Interviewer: The target is interleukin-3 from bats (Microchiroptera): MSSLSILALLLLLLAHRTPPAQGHPLLTTYITLIKEMGSLLSQPPALPKGDLGINHKLTLQDRTLLRPNLEKFLDAAKNFENKTQQIRKILPEFRKVVPTAPSTNCSISFEENDWDDFRRKLKEYLDSLRRFVNDKIFRQTTRSSSGP

The starting minibinder is: MTIKQLIELIQSLIKDYEFYAKLYEKFKENNPEGAEFSKKALQELKSNIITYLIRLYKKMENQ

Co-folded model of the target and the binder:
Amino acid sequence: MSSLSILALLLLLLAHRTPPAQGHPLLTTYITLIKEMGSLLSQPPALPKGDLGINHKLTLQDRTLLRPNLEKFLDAAKNFENKTQQIRKILPEFRKVVPTAPSTNCSISFEENDWDDFRRKLKEYLDSLRRFVNDKIFRQTTRSSSGP
Amino acid sequence: MTIKQLIELIQSLIKDYEFYAKLYEKFKENNPEGAEFSKKALQELKSNIITYLIRLYKKMENQ
């Protein structure tokens, strides 16, 4: 049985040496938050096998719909309060990085009271968010591979 | 999250940390903007890793 006291001491030493975060999360913190939400959505019970229809995939991958879709997920998450406690804390932070967009009729929709439908769609949306944040990170680092 | 999922998340963040550590070394002498971004990324990743390590410790303590 591992030395939990040693782990606690290491955590305290690491916390002591870490400066407090400044007000706004950096772009790499948004990647961390996407990874946490992906883990939360993959908790048991496992998603049944299935795939999104092409129209849902295209909607969730459309960068012009990133903000309308974000707002739809935040609203829909309220229907699953016990299952989305942490997601409802994390997901709103993305309003700070996803630009506002004009009103649209074409955002994602959900099957009523279907947790697996919500999970499947949110996982696809998180891939789109990750690509968006990674693109912003790439632009802030020069073509980092100026050599090989 | 399960203990396994939490460990996997922490491992993924450590890989990100290693990536930005290499990127900082690449840029520190010849790309001040890239170096500054990489340095800030390392600080944030360290803070994030510590956060999840604390959650892992608390979850193991409750078993």

Designer: Every structure and outcome here is computed, and none is measured.

Interviewer: The first round mutates the binder with L9->W and K46->V. What happens?

Designer: The modelled interface deteriorates sharply. L9, on the first helix, rests against target K35 and E36, while K46, on the second, only grazes target T18. The variant has no reliable placement. Tryptophan may be too bulky, but either mutation could be responsible.

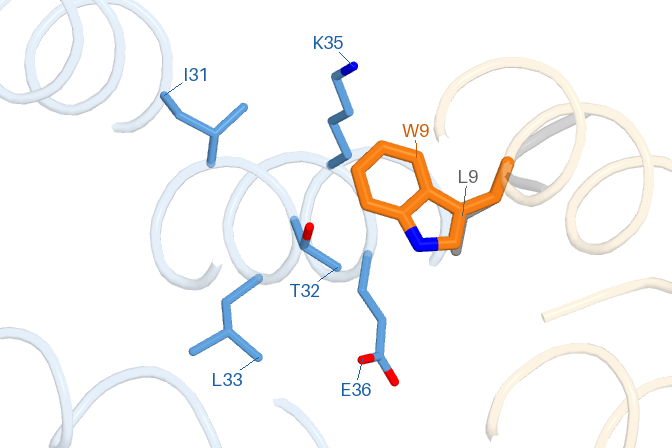
L9->W overlaid on the earlier pose near target K35 and E36, with the old side chain gray, the new orange and target residues blue. These views use one predicted model apiece and draw its polar contacts as dashes; the description keeps to bonds found in a majority of the models.

Interviewer: And M1->N with I54->E?

Designer: That ranks worse. M1, at the binder's tip, lies against target E36, S39 and L40, which the shorter, polar asparagine only brushes. Position 54 makes no lasting contact either way, so lost packing at the tip is the likelier cause.

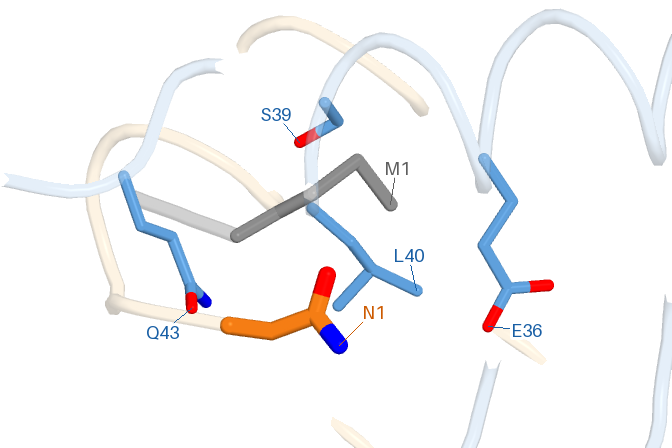
M1->N beside target E36, S39, L40 and Q43.

Interviewer: What about L9->Y and S47->L?

Designer: They are predicted to destabilize the complex greatly, leaving its arrangement uncertain. S47 has no regular partner, so I suspect the aromatic ring fits poorly where leucine meets target K35 and E36.

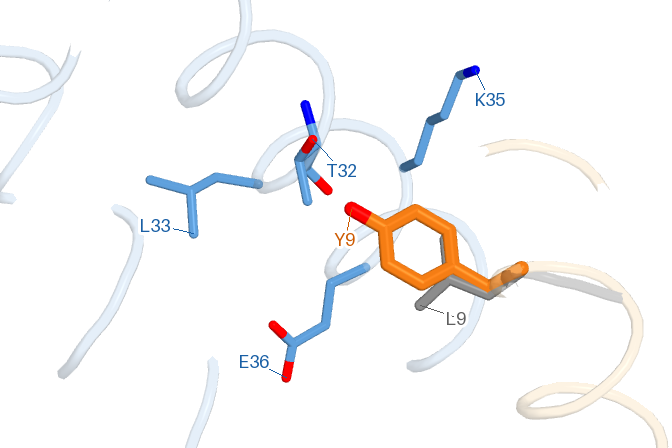
L9->Y overlaid on the earlier pose near target K35 and E36.

Interviewer: What does A41->N do alone?

Designer: It ranks far worse. A41, on the second helix, sits against target T28, and with asparagine no convincing binding mode emerges. The spot probably lacks room for a larger, polar group.

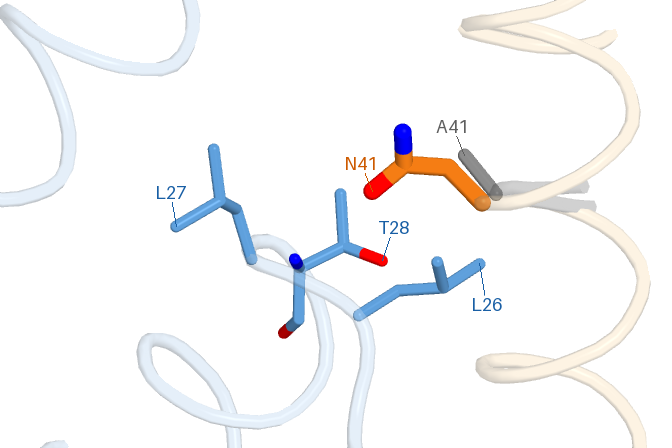
A41->N overlaid on the earlier pose near target L26, L27 and T28.

Interviewer: How do L9->V and M60->L fare?

Designer: They are expected to reduce affinity greatly, and the docking becomes unreliable. M60 has no persistent target contact. Valine, shorter and less suited to helices, may not reach target K35 and E36 as leucine does.

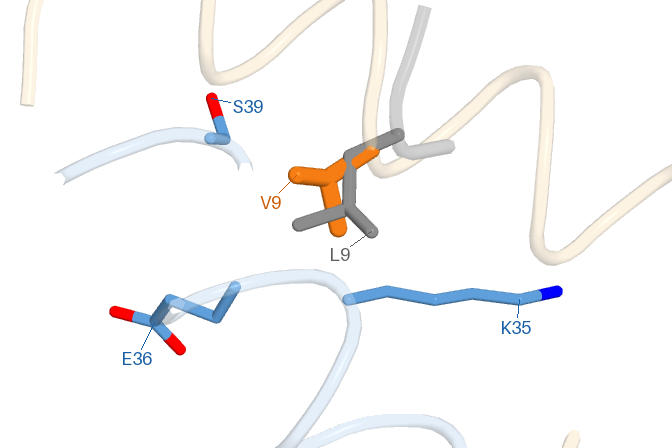
L9->V near target K35, E36 and S39.

Interviewer: And N48->H?

Designer: The modelled interface improves, and this becomes the template, the design that further mutations build on. N48, on the second helix, touches and hydrogen-bonds to target T32. Histidine lies against both T29 and T32, its ring plausibly covering more of these threonines. Binder F37 also gains contact with target L27.

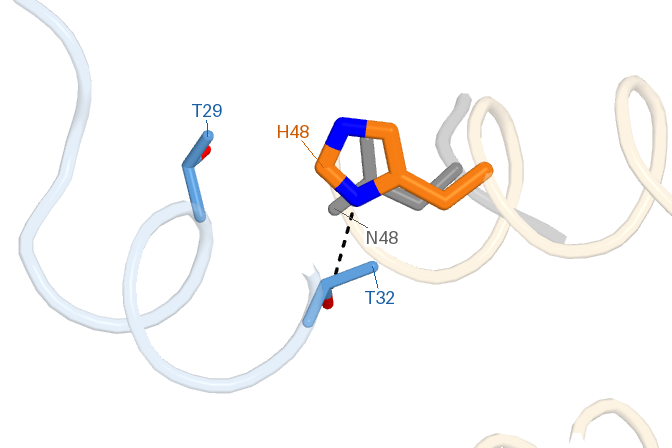
N48->H beside target T29 and T32.

Interviewer: What comes of A41->L?

Designer: It ranks far below the template. Leucine reaches target L26 as well as T28, but the binder shifts. Despite new contacts from binder Y20 and L45, its F37 loses target L27, T28 and I137. Extra bulk seems to pry that patch apart.

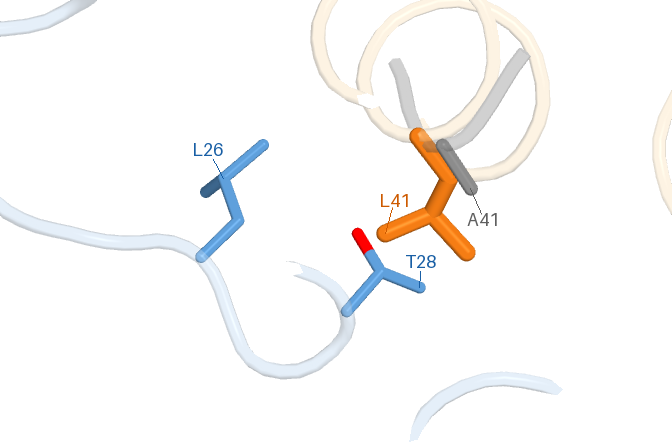
A41->L beside target L26 and T28.

Interviewer: How about Y17->R with N30->T?

Designer: The pair is predicted to stabilize the complex, and both enter the template. Neither position, on the first helix and the loop respectively, holds a target contact before or after, so there is no direct explanation. Elsewhere, binder S47 meets target T18, and H48 gains a hydrogen bond to target T29.

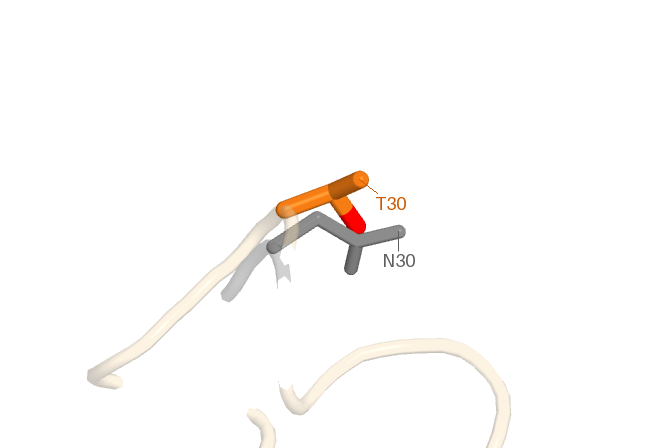
N30->T, with no target residue close enough to draw.

Interviewer: And R55->H with Y57->I?

Designer: The modelled interface deteriorates badly. On the second helix, R55 forms a salt bridge with target E36, while Y57 touches target L4 and A8 and hydrogen-bonds to L4's backbone. The variant finds no dependable position. Histidine is shorter and mostly neutral, and isoleucine has no hydroxyl, so either loss could matter.

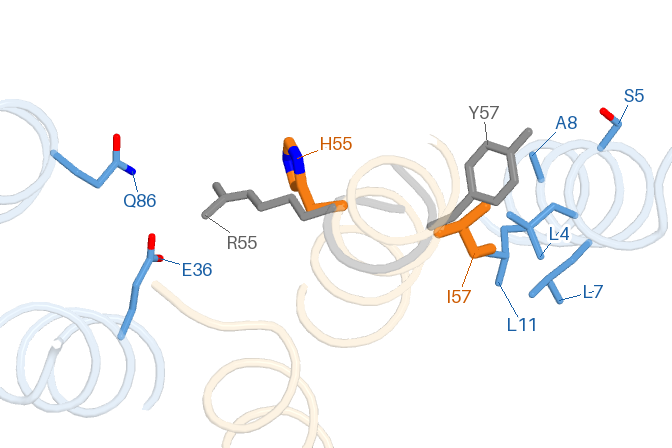
R55->H and Y57->I overlaid on the earlier pose near target L4, A8 and E36.

Interviewer: What follows from N31->F and E44->A?

Designer: A large drop in predicted affinity. In the loop, N31 hydrogen-bonds to the backbone of target T141; phenylalanine instead leans on T141, T142 and R143. On the second helix, E44 rests on target L26, which alanine scarcely reaches. Both remove polar groups, and their effects can't be separated.

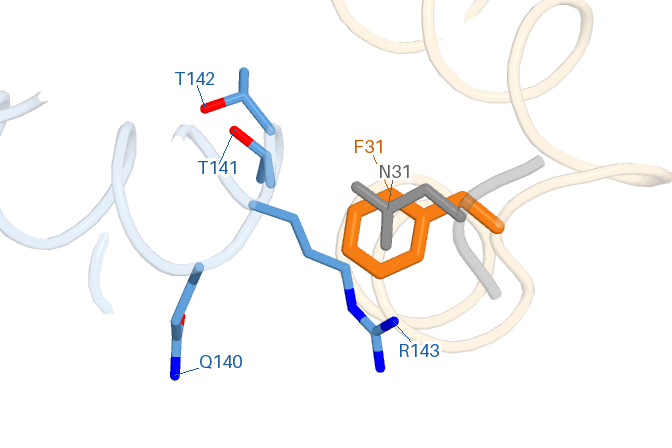
N31->F beside target Q140, T141, T142 and R143.

Interviewer: And E44->K by itself?

Designer: It ranks much worse. Glutamate's contact with target L26 gives way to no credible pose at all. A long, positive side chain apparently suits this site less than an acid, which can accept hydrogen bonds from nearby target threonines.

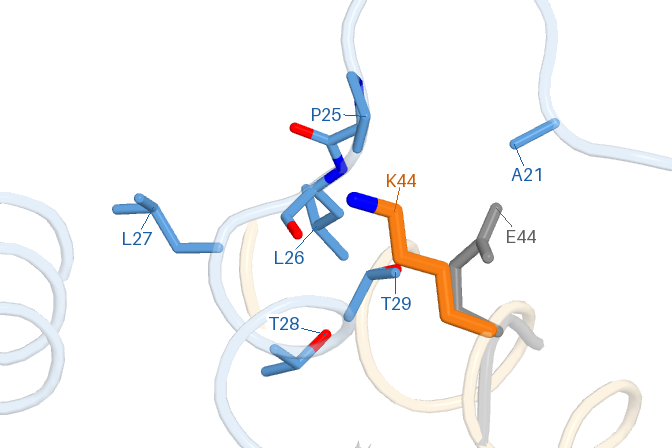
E44->K overlaid on the earlier pose near target L26, T28 and T29.

Interviewer: What about L13->Q with A41->S?

Designer: They are predicted to destabilize the complex severely, leaving the binder's placement unresolved. L13, on the first helix, covers target T32, and A41 meets target T28. Both become polar, which may spoil close packing against threonine methyl groups.

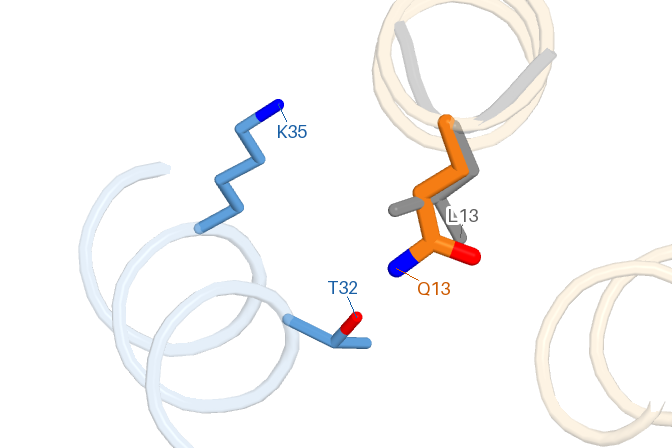
L13->Q overlaid on the earlier pose near target T32 and K35.

Interviewer: How does M1->A do?

Designer: Expected affinity falls steeply. Methionine spans target E36, S39 and L40, whereas the alanine variant has no trustworthy pose. This isolated mutation suggests that the tip needs a long side chain.

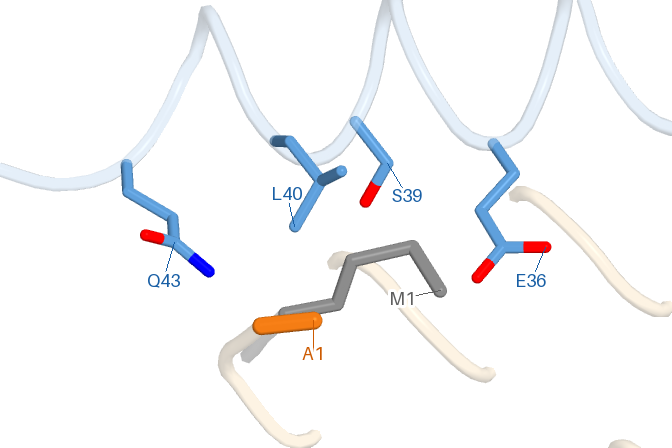
M1->A near target E36, S39, L40 and Q43.

Interviewer: And D16->W with R55->N?

Designer: That ranks far worse, with no well-defined complex. D16, on the first helix, pairs with target K35, and R55 with target E36. Neutral replacements remove both salt bridges, a plausible cause.

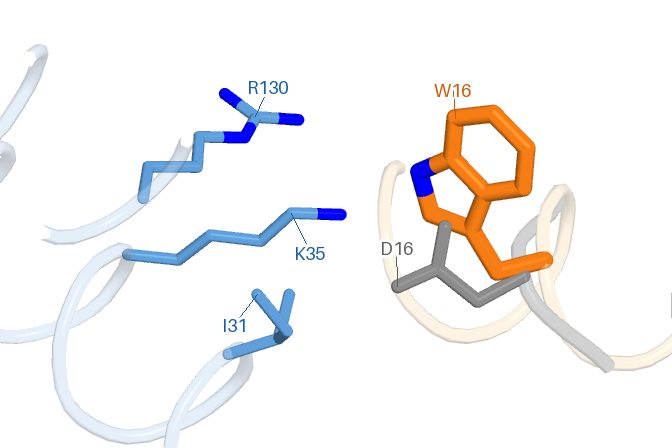
D16->W overlaid on the earlier pose near target I31, K35 and R130.

Interviewer: What about D16->A with L53->Q?

Designer: The modelled interface deteriorates greatly, and the binder's location is uncertain. Alanine cannot pair with target K35 as aspartate does. L53, on the second helix, only skims target L11, but a polar replacement may contribute too.

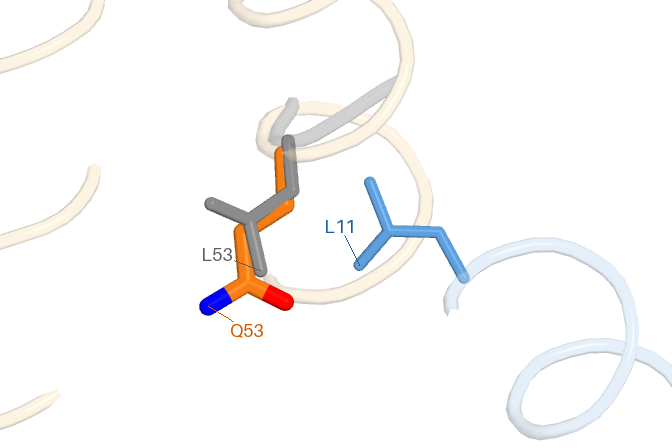
L53->Q overlaid on the earlier pose near target L11.

Interviewer: How do K40->M and E44->D turn out?

Designer: They are expected to enhance affinity, and both join the template. On the second helix, K40 hardly reaches target L26, while methionine settles against it. Aspartate keeps glutamate's L26 contact, adds packing on target T29, and hydrogen-bonds to T28, T29 and T29's backbone. Binder S47 loses target T18, and H48 a hydrogen bond to target T32. The shorter acid and the nonpolar methionine may both help.

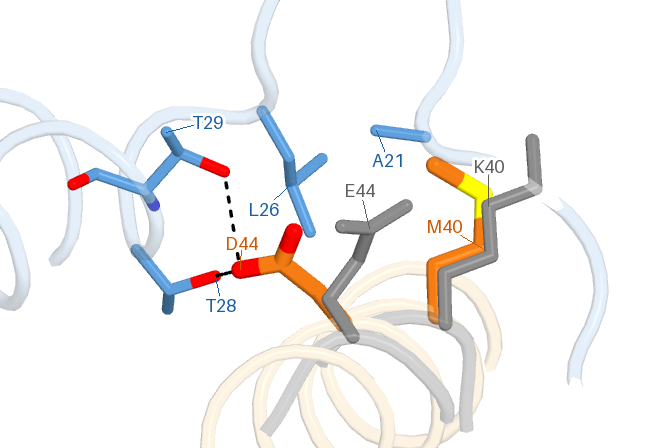
K40->M and E44->D beside target L26, T28 and T29.

Interviewer: And M1->E with F37->Y?

Designer: They rank far worse. Glutamate still touches target L40 and gains a backbone hydrogen bond with Q43, but brings negative charge close to target E36. On the second helix, tyrosine keeps most of phenylalanine's contacts and bonds to target T28's backbone, yet loses L27. Binder D44 also loses hydrogen bonds. Charge repulsion or the added hydroxyl could be responsible.

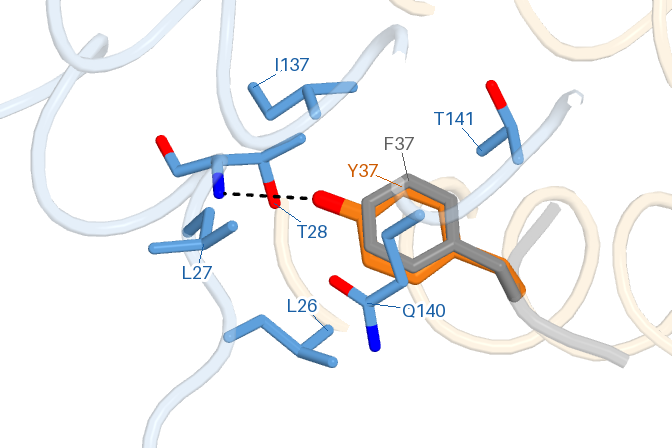
F37->Y among target L26, L27, T28, I137, Q140 and T141.

Interviewer: What does D16->S do?

Designer: It is predicted to destabilize the complex. The salt bridge to target K35 becomes a hydrogen bond, and binder F27, F37 and D44 each lose a contact, though H48 and Y57 gain hydrogen bonds. Serine seems only a partial substitute for the charge.

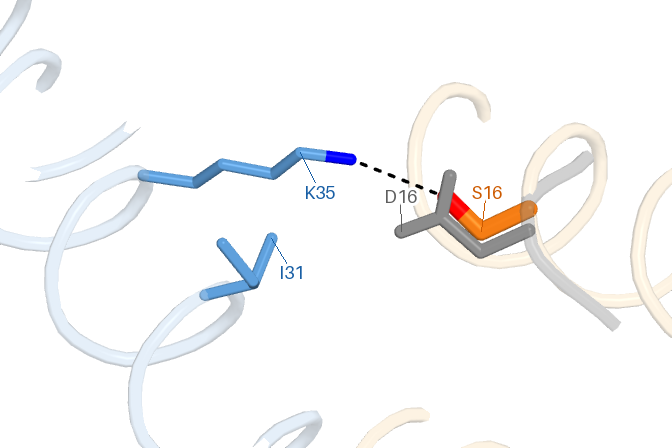
D16->S beside target I31 and K35.

Interviewer: Which design is best overall?

Designer: The template carrying Y17->R, N30->T, K40->M, E44->D and N48->H. It ranks far better than the start, with a confidently predicted interface: MTIKQLIELIQSLIKDREFYAKLYEKFKETNPEGAEFSKMALQDLKSHIITYLIRLYKKMENQ

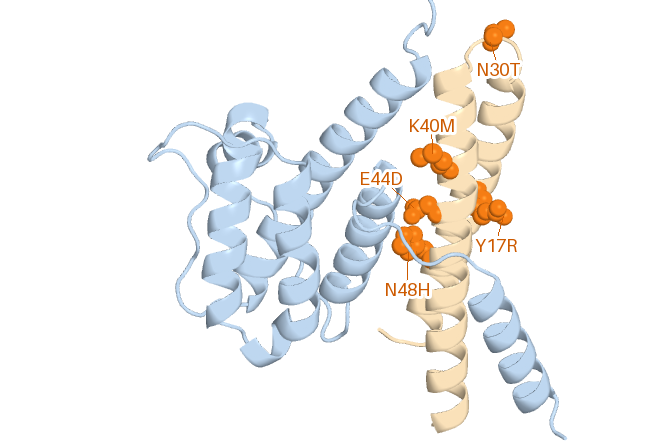
The final complex, with the target pale blue, the binder pale orange and side chains that differ from the start as orange spheres.

Interviewer: What does this target want from a binder?

Designer: The predictions favor close packing along the target helix from T28 to L40, supported by complementary charges. Binder M1 supplies a long nonpolar side chain near target L40, and D16 an acid facing target K35. A41 stays small against target T28, and H48 covers target T29 and T32.

From paired mutations, and so less certainly, they favor leucines at binder 9 and 13, R55 opposite target E36, and M40 with a short acid at 44 around target L26 to T29. The same caution applies to keeping F37 between target L27 and I137, N31 by target T141, and Y57 by target L4.

They disfavor enlarging binder position 41, shortening position 1, removing the charge at 16, placing lysine at 44 and, probably, putting an acid beside target E36.